Engineer: The target is the bacterial alpha-ketoglutarate-dependent dioxygenase AlkB: MTDQLALFSDAPAPPAVPGLVQVHDAITPPREAEISALIDAAPLAPFQFGQWEGKRLTVNYGSAYDYQRARPSDAPPLPDWLVALRDELAPQVARDPRQFVQGLLIRYDPGAGIGWHRDRPQYGEVIGLSLGAPVTLRLRRRLPGGGFERVGVPLPPRSLYLLSGAVREQWEHSIAPTDATRRSVTLRTMR

The starting nanobody, numbered sequentially along its chain, is: QVQLQESGGGLVQAGGSLRLSCAASGNTSSIDATGWYRQAPGKERELVASITRRGSTNYADSVKGRFTISRDNAKNTVYLQMNSLKPEDTAVYYCAARSYERASPGSEEGVVTIYWGQGTQVTVSS

The two are predicted to dock like this:
């Protein structure tokens, strides 16, 4: 007997994207400004995929993936401010913050986005915090007869989301390029 | 879209009572459940009690028989009556509301959205 009170048990629900939970205004606007400045001060570098360099700027903590060598790689430990942020965010989606051992900071300057993907299979559950300009998190899954089911999830500033269960395992996500600078923090568990 | 304001926390001696209030404002028509969570230093946030739109209630085992959740629909307010308080009940108490929001125009799929209050401290002295 593990847990007799689930966060969302006993409520009838209309159809929802399975395993996706969103929290609006997960941090305050002053906190958003503070975190954005910390992201800008981090050692961000353009995303590398083989010989191609993407437009988004990233840095990993705790664990990483070396796309040139197609293997996992080491990364510096999470800085204290990111640990504090993790401890602030994970309870809002009913998760133990200590399970989130990997961090990823991203800055999207105008024209930057991220194509359709699922996070690497070595990661378990995913928390995302979206900062700055609002965007749409695009989700899709392949249908048995071909084609895709698609869902667009609005991410206003300071929104937090959890990818678990089906949405983590069966759905891809993307963010189309936009005209504004925005930033994100991603926190992940390991499998 | 939804704002939650808690009140009623404070310092109380063991055996005493407090009544917490959670007033909801904004687009409250999409809320289908409201609850109280608590978090003590160094511990995980845990559900204490919840009430659905239809009035179904749920309680943590540790508070059954001592705490009662109720709703005043006219005021968009949910209450937690806490009786026979123990030092172990000491925590920050957060109001949370669950909402189902349509993902995008034309989509049949919704997104489960959680709204949190700022929290109110409850301290039970021995």
């Amino acid at each position: 007997m593990t847990d007799q009170l689930a966060l969302f048990s006993d409520a009838p629900a209309p159809p929802a994207v399975p395993g996706l939970v969103q929290v609006h205004d997960a941090i305050t606007p002053p906190r958003e400004a503070e975190i954005s400045a910390l992201i800008d001060a981090a050692p961000l570098a353009p995303f590398q995929f083989g010989q191609w360099e993407g437009k988004r700027l990233t840095v990993n903590y705790g664990s990483a993936y070396d796309y040139q060598r197609a293997r996992p790689s080491d990364a510096p430990p999470l800085p204290d401010w990111l640990v504090a942020l993790r401890d602030e965010l994970a309870p809002q989606v009913a998760r133990d913050p200590r399970q989130f051992v990997q961090g990823l900071l991203i800055r999207y300057d105008p024209g930057a986005g991220i194509g359709w993907h699922r996070d690497r299979p070595q990661y378990g559950e995913v928390i995302g915090l979206s900062l700055g300009a609002p965007v749409t998190l695009r989700l899709r899954r392949r249908l048995p007869g071909g084609g895709f089911e698609r869902v667009g999830v609005p991410l206003p500033p300071r929104s937090l989301y959890l990818l678990s269960g089906a949405v983590r395992e069966q759905w891809e996500h993307s963010i189309a390029p936009t005209d504004a600078t925005r930033r994100s923090v991603t926190l992940r568990t390991m499998r | 879209q939804v704002q939650l304001q808690e009140s009623g926390g404070g310092l109380v001696q063991a055996g005493g009572s407090l009544r917490l209030s959670c007033a909801a404002s904004g687009n409250t028509s999409s809320i289908d459940a409201t609850g109280w969570y608590r978090q003590a230093p160094g511990k995980e946030r845990e559900l204490v009690a919840s009430i659905t739109r239809r009035g179904s209630t749920n309680y943590a085992d540790s508070v059954k028989g001592r705490f009662t959740i109720s709703r005043d629909n006219a005021k968009n307010t949910v209450y937690l009556q806490m009786n026979s308080l123990k030092p172990e009940d000491t925590a920050v108490y957060y109001c949370a509301a669950r909402s189902y929001e349509r993902a995008s125009p034309g989509s049949e799929e919704g997104v489960v959205t959680i709204y949190w209050g700022q929290g109110t401290q409850v301290t039970v002295s021995s």

Analyst: All structures and binding effects here are computed, not measured.

Engineer: The first variant swaps arginine 98 to asparagine and tyrosine 115 to asparagine in the binder's CDR3 loop. The old residues touch target Phe8 and His24, respectively. True or false: predicted binding weakens.

Analyst: True, sharply, and no reliable pose emerges. Asparagine may be too short to replace either contact, though the swaps can't be judged separately. The starting design remains the running best.

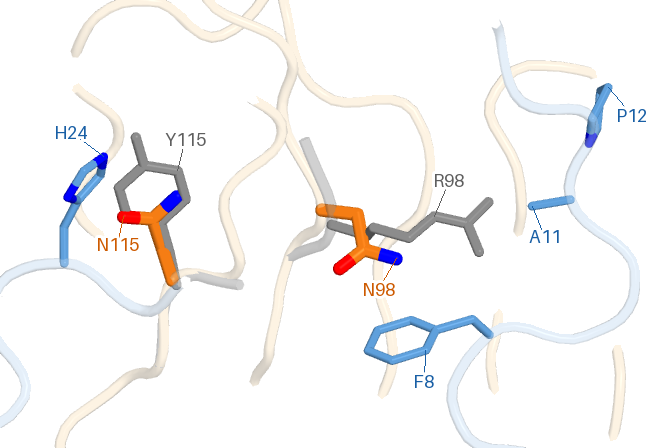
Arginine 98 and tyrosine 115 to asparagine, overlaid on the earlier pose near target Phe8 and His24, with old side chains gray, new ones orange and target residues blue. Each close-up shows one of several predicted models, with close polar atoms joined by dashes; only those that persist from model to model count as bonds in the text.

Engineer: CDR3's Thr113 also rests against target His24. With threonine 113 to leucine, is the binder predicted to hold on as well?

Analyst: No, far less well, and its placement becomes uncertain. Threonine branches close to the backbone, which suits an extended strand; the longer leucine may fit poorly here.

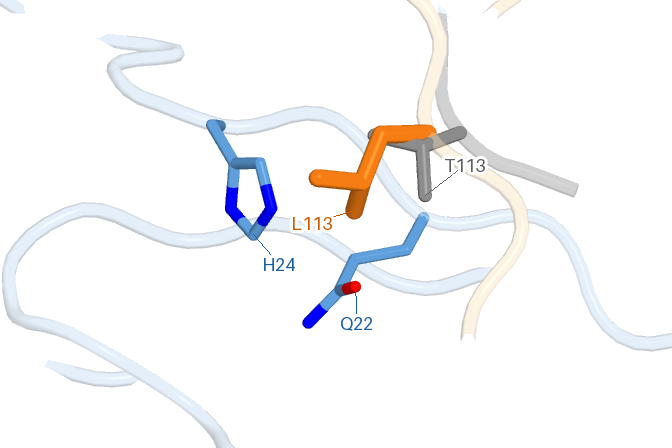
Threonine 113 to leucine, overlaid on the earlier pose beside target Gln22 and His24.

Engineer: Take glutamate 109 to tryptophan with valine 112 to leucine, both in CDR3. Glu109 touches target Val151 near the like-charged Glu149, and Val112 pairs its backbone with target Gln22. Is predicted affinity gained or lost?

Analyst: Gained, and both swaps enter the running best. Trp109 lies against the target's Pro15 to Pro18 loop, Arg141, Val151 and Trp171, and hydrogen-bonds to Glu149. Leu112 keeps the pairing and adds target Val21, while binder Tyr100 loses target Pro14 and Thr113 loses His24. Less repulsion and more buried surface probably help, but neither swap can claim the credit alone.

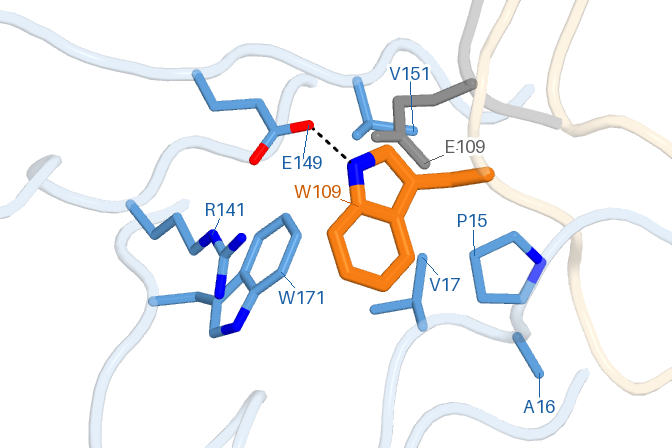
Glutamate 109 to tryptophan among target Pro15, Val17, Arg141, Glu149, Val151 and Trp171.

Engineer: CDR3's Glu108 now sits near the target's acidic Glu149, and Val111 nestles against target Leu20 and Val153. Do the predictions advise against glutamate 108 to tryptophan with valine 111 to phenylalanine?

Analyst: Yes, modelled binding drops steeply, with no dependable pose. Phenylalanine may overfill valine's space, although this pair doesn't isolate that effect.

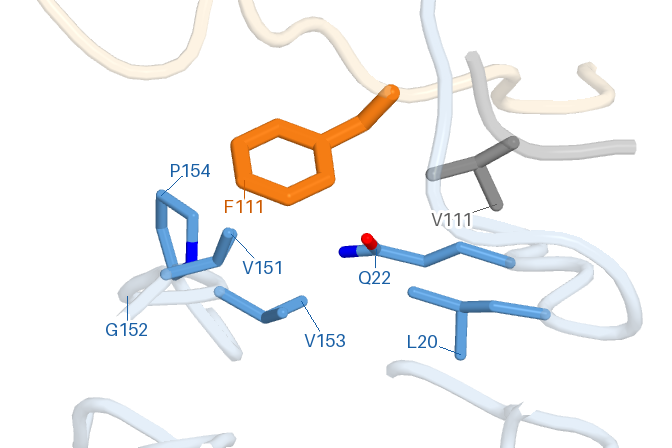
Valine 111 to phenylalanine near target Leu20, Gln22 and Val153.

Engineer: Binder Trp109 spans the target's Pro15 loop and the patch around Glu149. True or false: tryptophan 109 to tyrosine weakens predicted binding.

Analyst: True, so tryptophan stays. Tyrosine keeps the Glu149 hydrogen bond but loses target Ala16, Pro18 and Arg141, and a new contact between binder Tyr100 and target Ala13 doesn't compensate. The broader double ring seems to fill this site better.

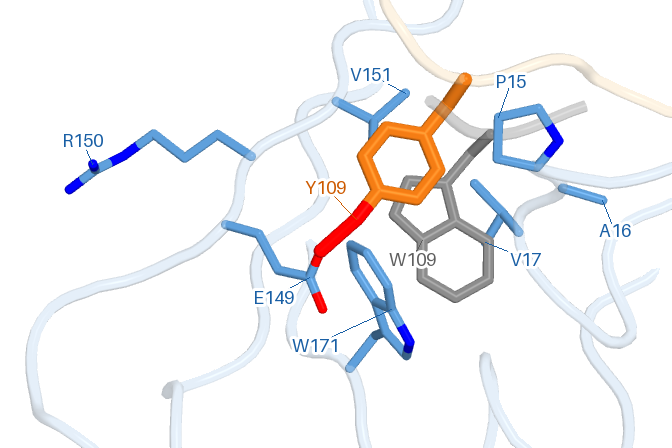
Tryptophan 109 to tyrosine among target Pro15, Val17, Glu149, Val151 and Trp171.

Engineer: Consider glutamate 108 to tyrosine with isoleucine 114 to arginine. In CDR3, Glu108 neighbors target Glu149, and Ile114 makes a backbone hydrogen bond with target Gln22. Is the modelled hold as good as before?

Analyst: No, it is much poorer, and the pose is unreliable. A long, charged arginine might disturb the strand pairing, but tyrosine could also contribute.

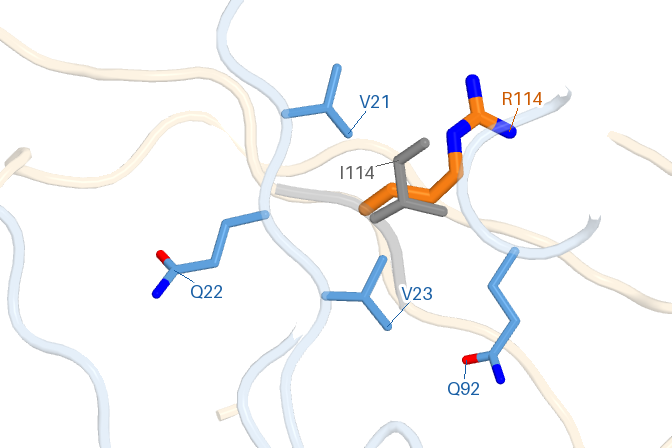
Isoleucine 114 to arginine, overlaid on the earlier pose near target Val21, Gln22, Val23 and Gln92.

Engineer: What happens to predicted affinity with arginine 102 to glutamine and glycine 110 to glutamate? Both are in CDR3, where Arg102 grazes target Pro14 and Gly110 hydrogen-bonds backbone to backbone with target Pro15 and Val17.

Analyst: It falls heavily, without a trustworthy pose. Glutamate's charge may sit badly against this largely nonpolar loop, though losing the arginine could matter too.

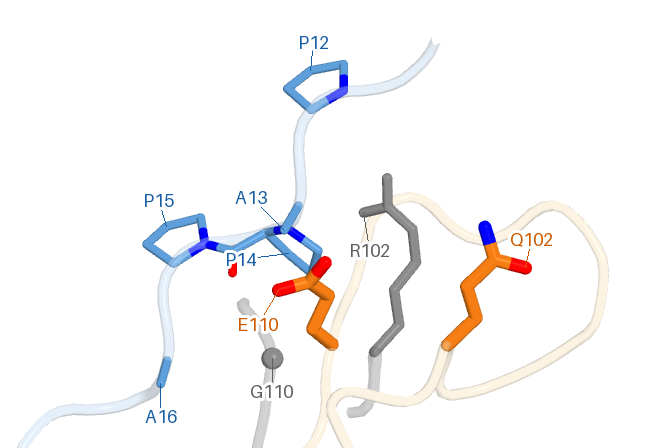
Glycine 110 to glutamate and arginine 102 to glutamine, overlaid on the earlier pose beside target Pro12 through Ala16.

Engineer: Binder Gly110 holds that target loop through its backbone. On the predictions, should glycine 110 to threonine be avoided?

Analyst: No, it boosts computed binding and joins the running best. Thr110 keeps both backbone bonds, touches target Pro14 and adds hydrogen bonds to the backbone of Pro15 and Ala16. A short side chain with a hydroxyl apparently suits a loop whose main polar partners are backbone atoms.

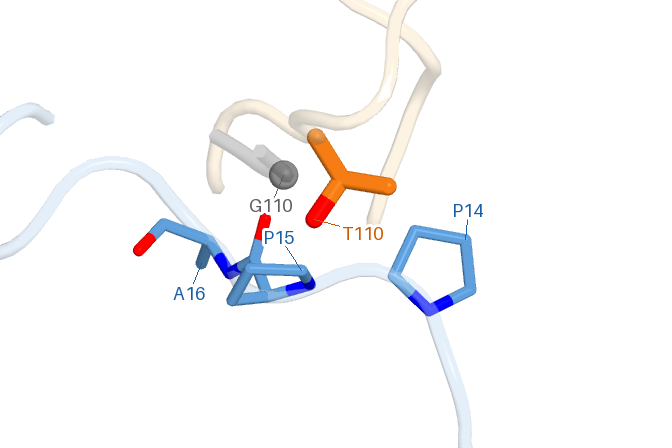
Glycine 110 to threonine beside target Pro14, Pro15 and Ala16.

Engineer: Binder Val111 now contacts target Leu20, Gln22 and Val153. True or false: valine 111 to histidine makes a weaker predicted binder.

Analyst: True, by a wide margin. Histidine keeps those neighbors and even hydrogen-bonds to Gln22, while binder Thr113 regains target His24. The contacts alone don't explain the loss; a bulkier, polar ring may be costly to bury between leucine and valine.

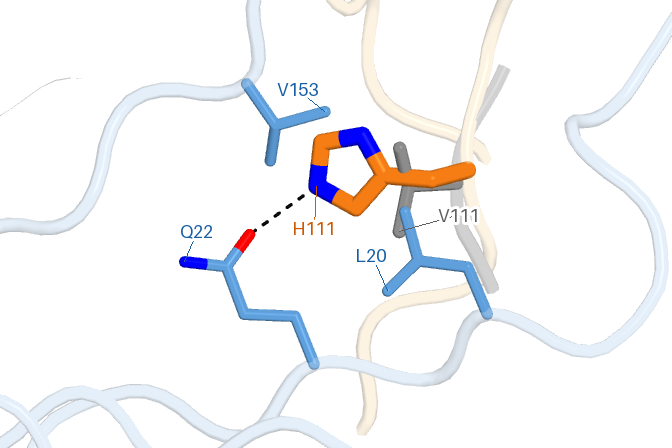
Valine 111 to histidine against target Leu20, Gln22 and Val153.

Engineer: Pair aspartate 32 to glutamate with valine 111 to proline. Asp32, in CDR1, has no lasting target contact, and Val111 occupies that same nonpolar patch. Is the binder expected to hold on as well?

Analyst: No, far less well, and no convincing pose forms. Proline lacks a backbone NH and restricts the chain, so it could distort this hydrogen-bonded stretch. An effect from position 32 can't be excluded.

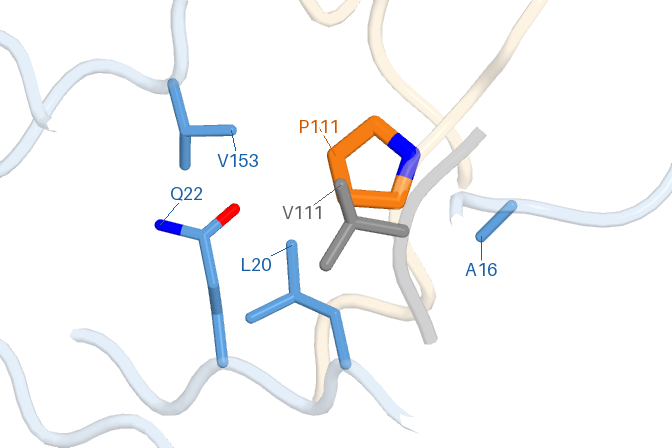
Valine 111 to proline near target Ala16, Leu20, Gln22 and Val153.

Engineer: In CDR2, Ser50 makes no consistent contact with the target. Does serine 50 to asparagine gain or lose predicted affinity?

Analyst: Neither; it is about level, and serine stays. Asparagine only brushes target Leu7 and Phe8, probably too lightly to matter.

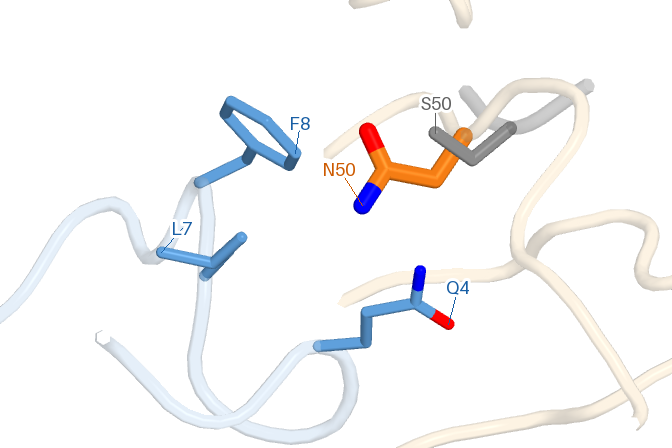
Serine 50 to asparagine near target Gln4, Leu7 and Phe8.

Engineer: CDR2's Thr52 skims target Phe8, and CDR3's Thr110 engages target Pro14 through Val17. Do the predictions argue against threonine 52 to asparagine with threonine 110 to glycine?

Analyst: Yes, computed binding drops. Asn52 has no stable contact, and Gly110 retains only the backbone pairing with Pro15 and Val17. Since threonine at 110 helps on its own, removing it is the likelier cause.

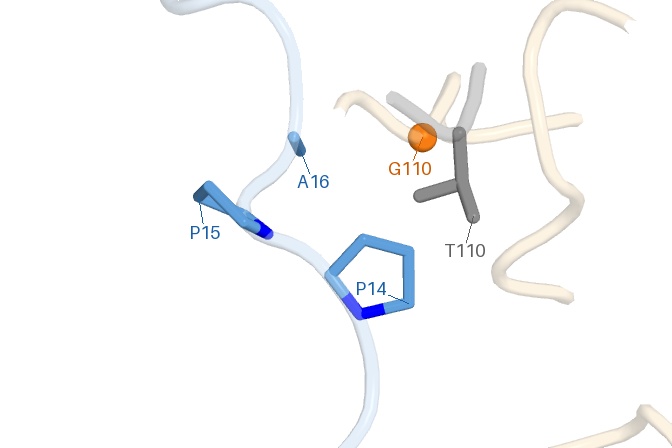
Threonine 110 to glycine beside target Pro14, Pro15 and Ala16.

Engineer: CDR3's Ser104 just reaches target Gly152. True or false: serine 104 to glutamine weakens modelled binding.

Analyst: False; it barely shifts, so the running best stands. Glutamine leans on target Gly152 and Pro154, but these may be edge contacts that bury little surface.

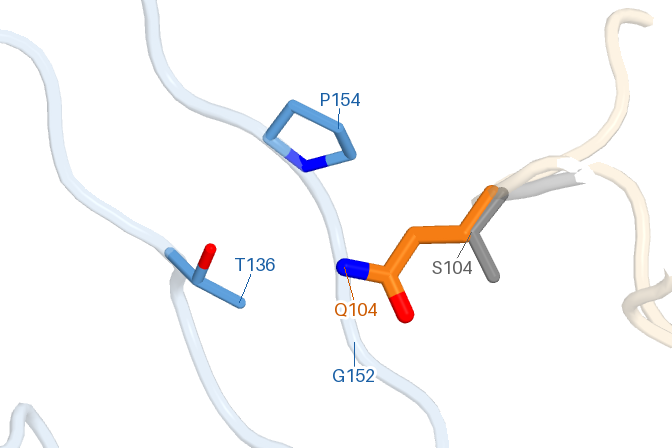
Serine 104 to glutamine near target Thr136, Gly152 and Pro154.

Engineer: CDR2's Arg54 has no regular partner on the target. With arginine 54 to leucine, is the predicted hold as good?

Analyst: Yes, about the same, and the swap isn't kept. Binder Tyr100 picks up target Ala13, but leucine finds no partner either, which probably explains why the change matters so little.

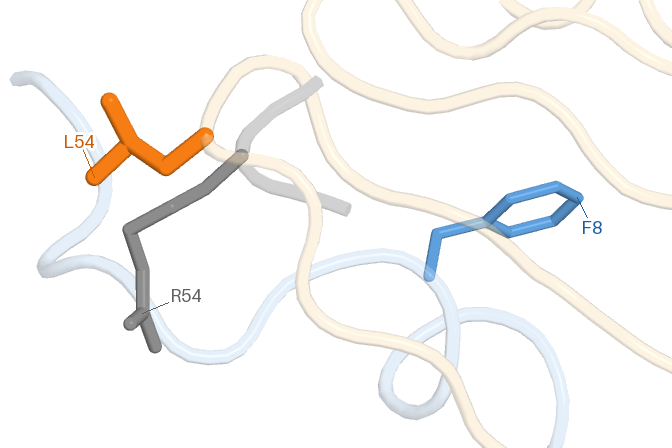
Arginine 54 to leucine, with target Phe8 shown.

Engineer: Return to binder Ser104 and its faint contact with target Gly152. Does serine 104 to threonine raise or lower expected affinity?

Analyst: Neither, and serine remains. Threonine meets target Pro154, yet as with glutamine, the added contact seems to count for little.

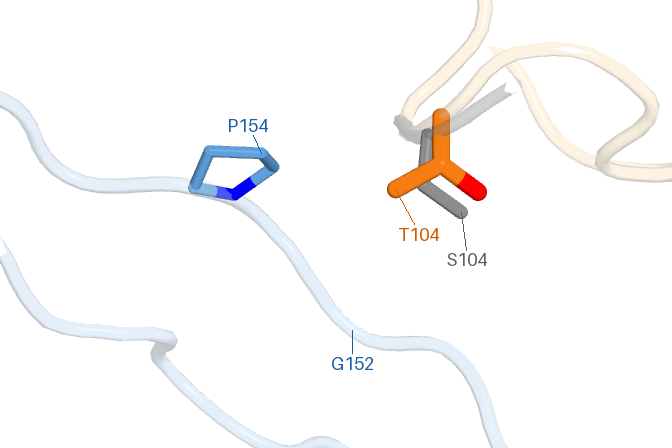
Serine 104 to threonine beside target Gly152 and Pro154.

Engineer: Binder Glu108 now lightly touches target Pro14 and Pro15, while Thr113 contacts and hydrogen-bonds to target Gln22. Should glutamate 108 to tryptophan with threonine 113 to valine be avoided, going by the predictions?

Analyst: Not necessarily; the pair is neutral and isn't carried forward. Trp108 rests on Pro15, and Val113 stays against Gln22 without the hydrogen bond. Unless the swaps offset each other, threonine's shape may matter more than its hydroxyl, since valine shares that shape and leucine doesn't. Tolerance of Trp108 here also points toward Phe111 as the trouble in their earlier pairing.

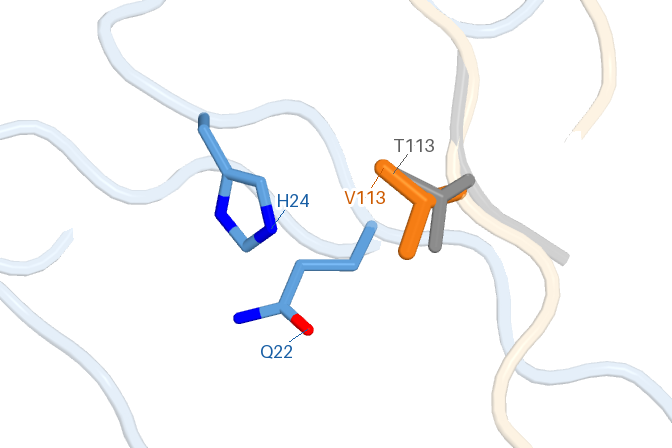
Threonine 113 to valine beside target Gln22 and His24.

Engineer: Which design is best overall?

Analyst: The one with glutamate 109 to tryptophan, glycine 110 to threonine and valine 112 to leucine. It has a confidently modelled interface and is predicted to bind far better than the start: QVQLQESGGGLVQAGGSLRLSCAASGNTSSIDATGWYRQAPGKERELVASITRRGSTNYADSVKGRFTISRDNAKNTVYLQMNSLKPEDTAVYYCAARSYERASPGSEWTVLTIYWGQGTQVTVSS

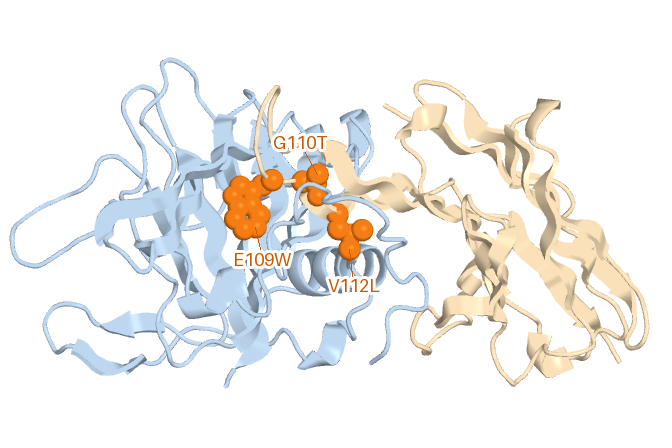
The whole final complex, with the target pale blue, the binder pale orange and side chains that differ from the start as orange spheres.

Engineer: What does this target want from a binder?

Analyst: The predictions favor an extended CDR3 stretch, positions 109 to 114, that pairs its backbone with the target's Pro15 loop and the strand at Gln22. They favor tryptophan at 109, bridging that loop to target Glu149, Val151 and Trp171, and threonine at 110, bonding to the loop's backbone. Position 111 does best with compact, nonpolar valine against target Leu20 and Val153. Leucine fits at 112, threonine or valine at 113, and isoleucine at 114.

Around this core, binder Tyr100 meets target Ala16, Tyr115 meets His24, and framework residues Gln39, Arg45 and Trp116 contact the target helix at Pro91 and Gln92. Single swaps at binder positions 50, 54 and 104 make little predicted difference.

The predictions disfavor histidine at 111, leucine at 113, and tyrosine in place of Trp109. With less certainty, because they come from paired swaps, they also warn against phenylalanine or proline at 111, glutamate at 110, arginine at 114, and shortening Arg98 and Tyr115 together.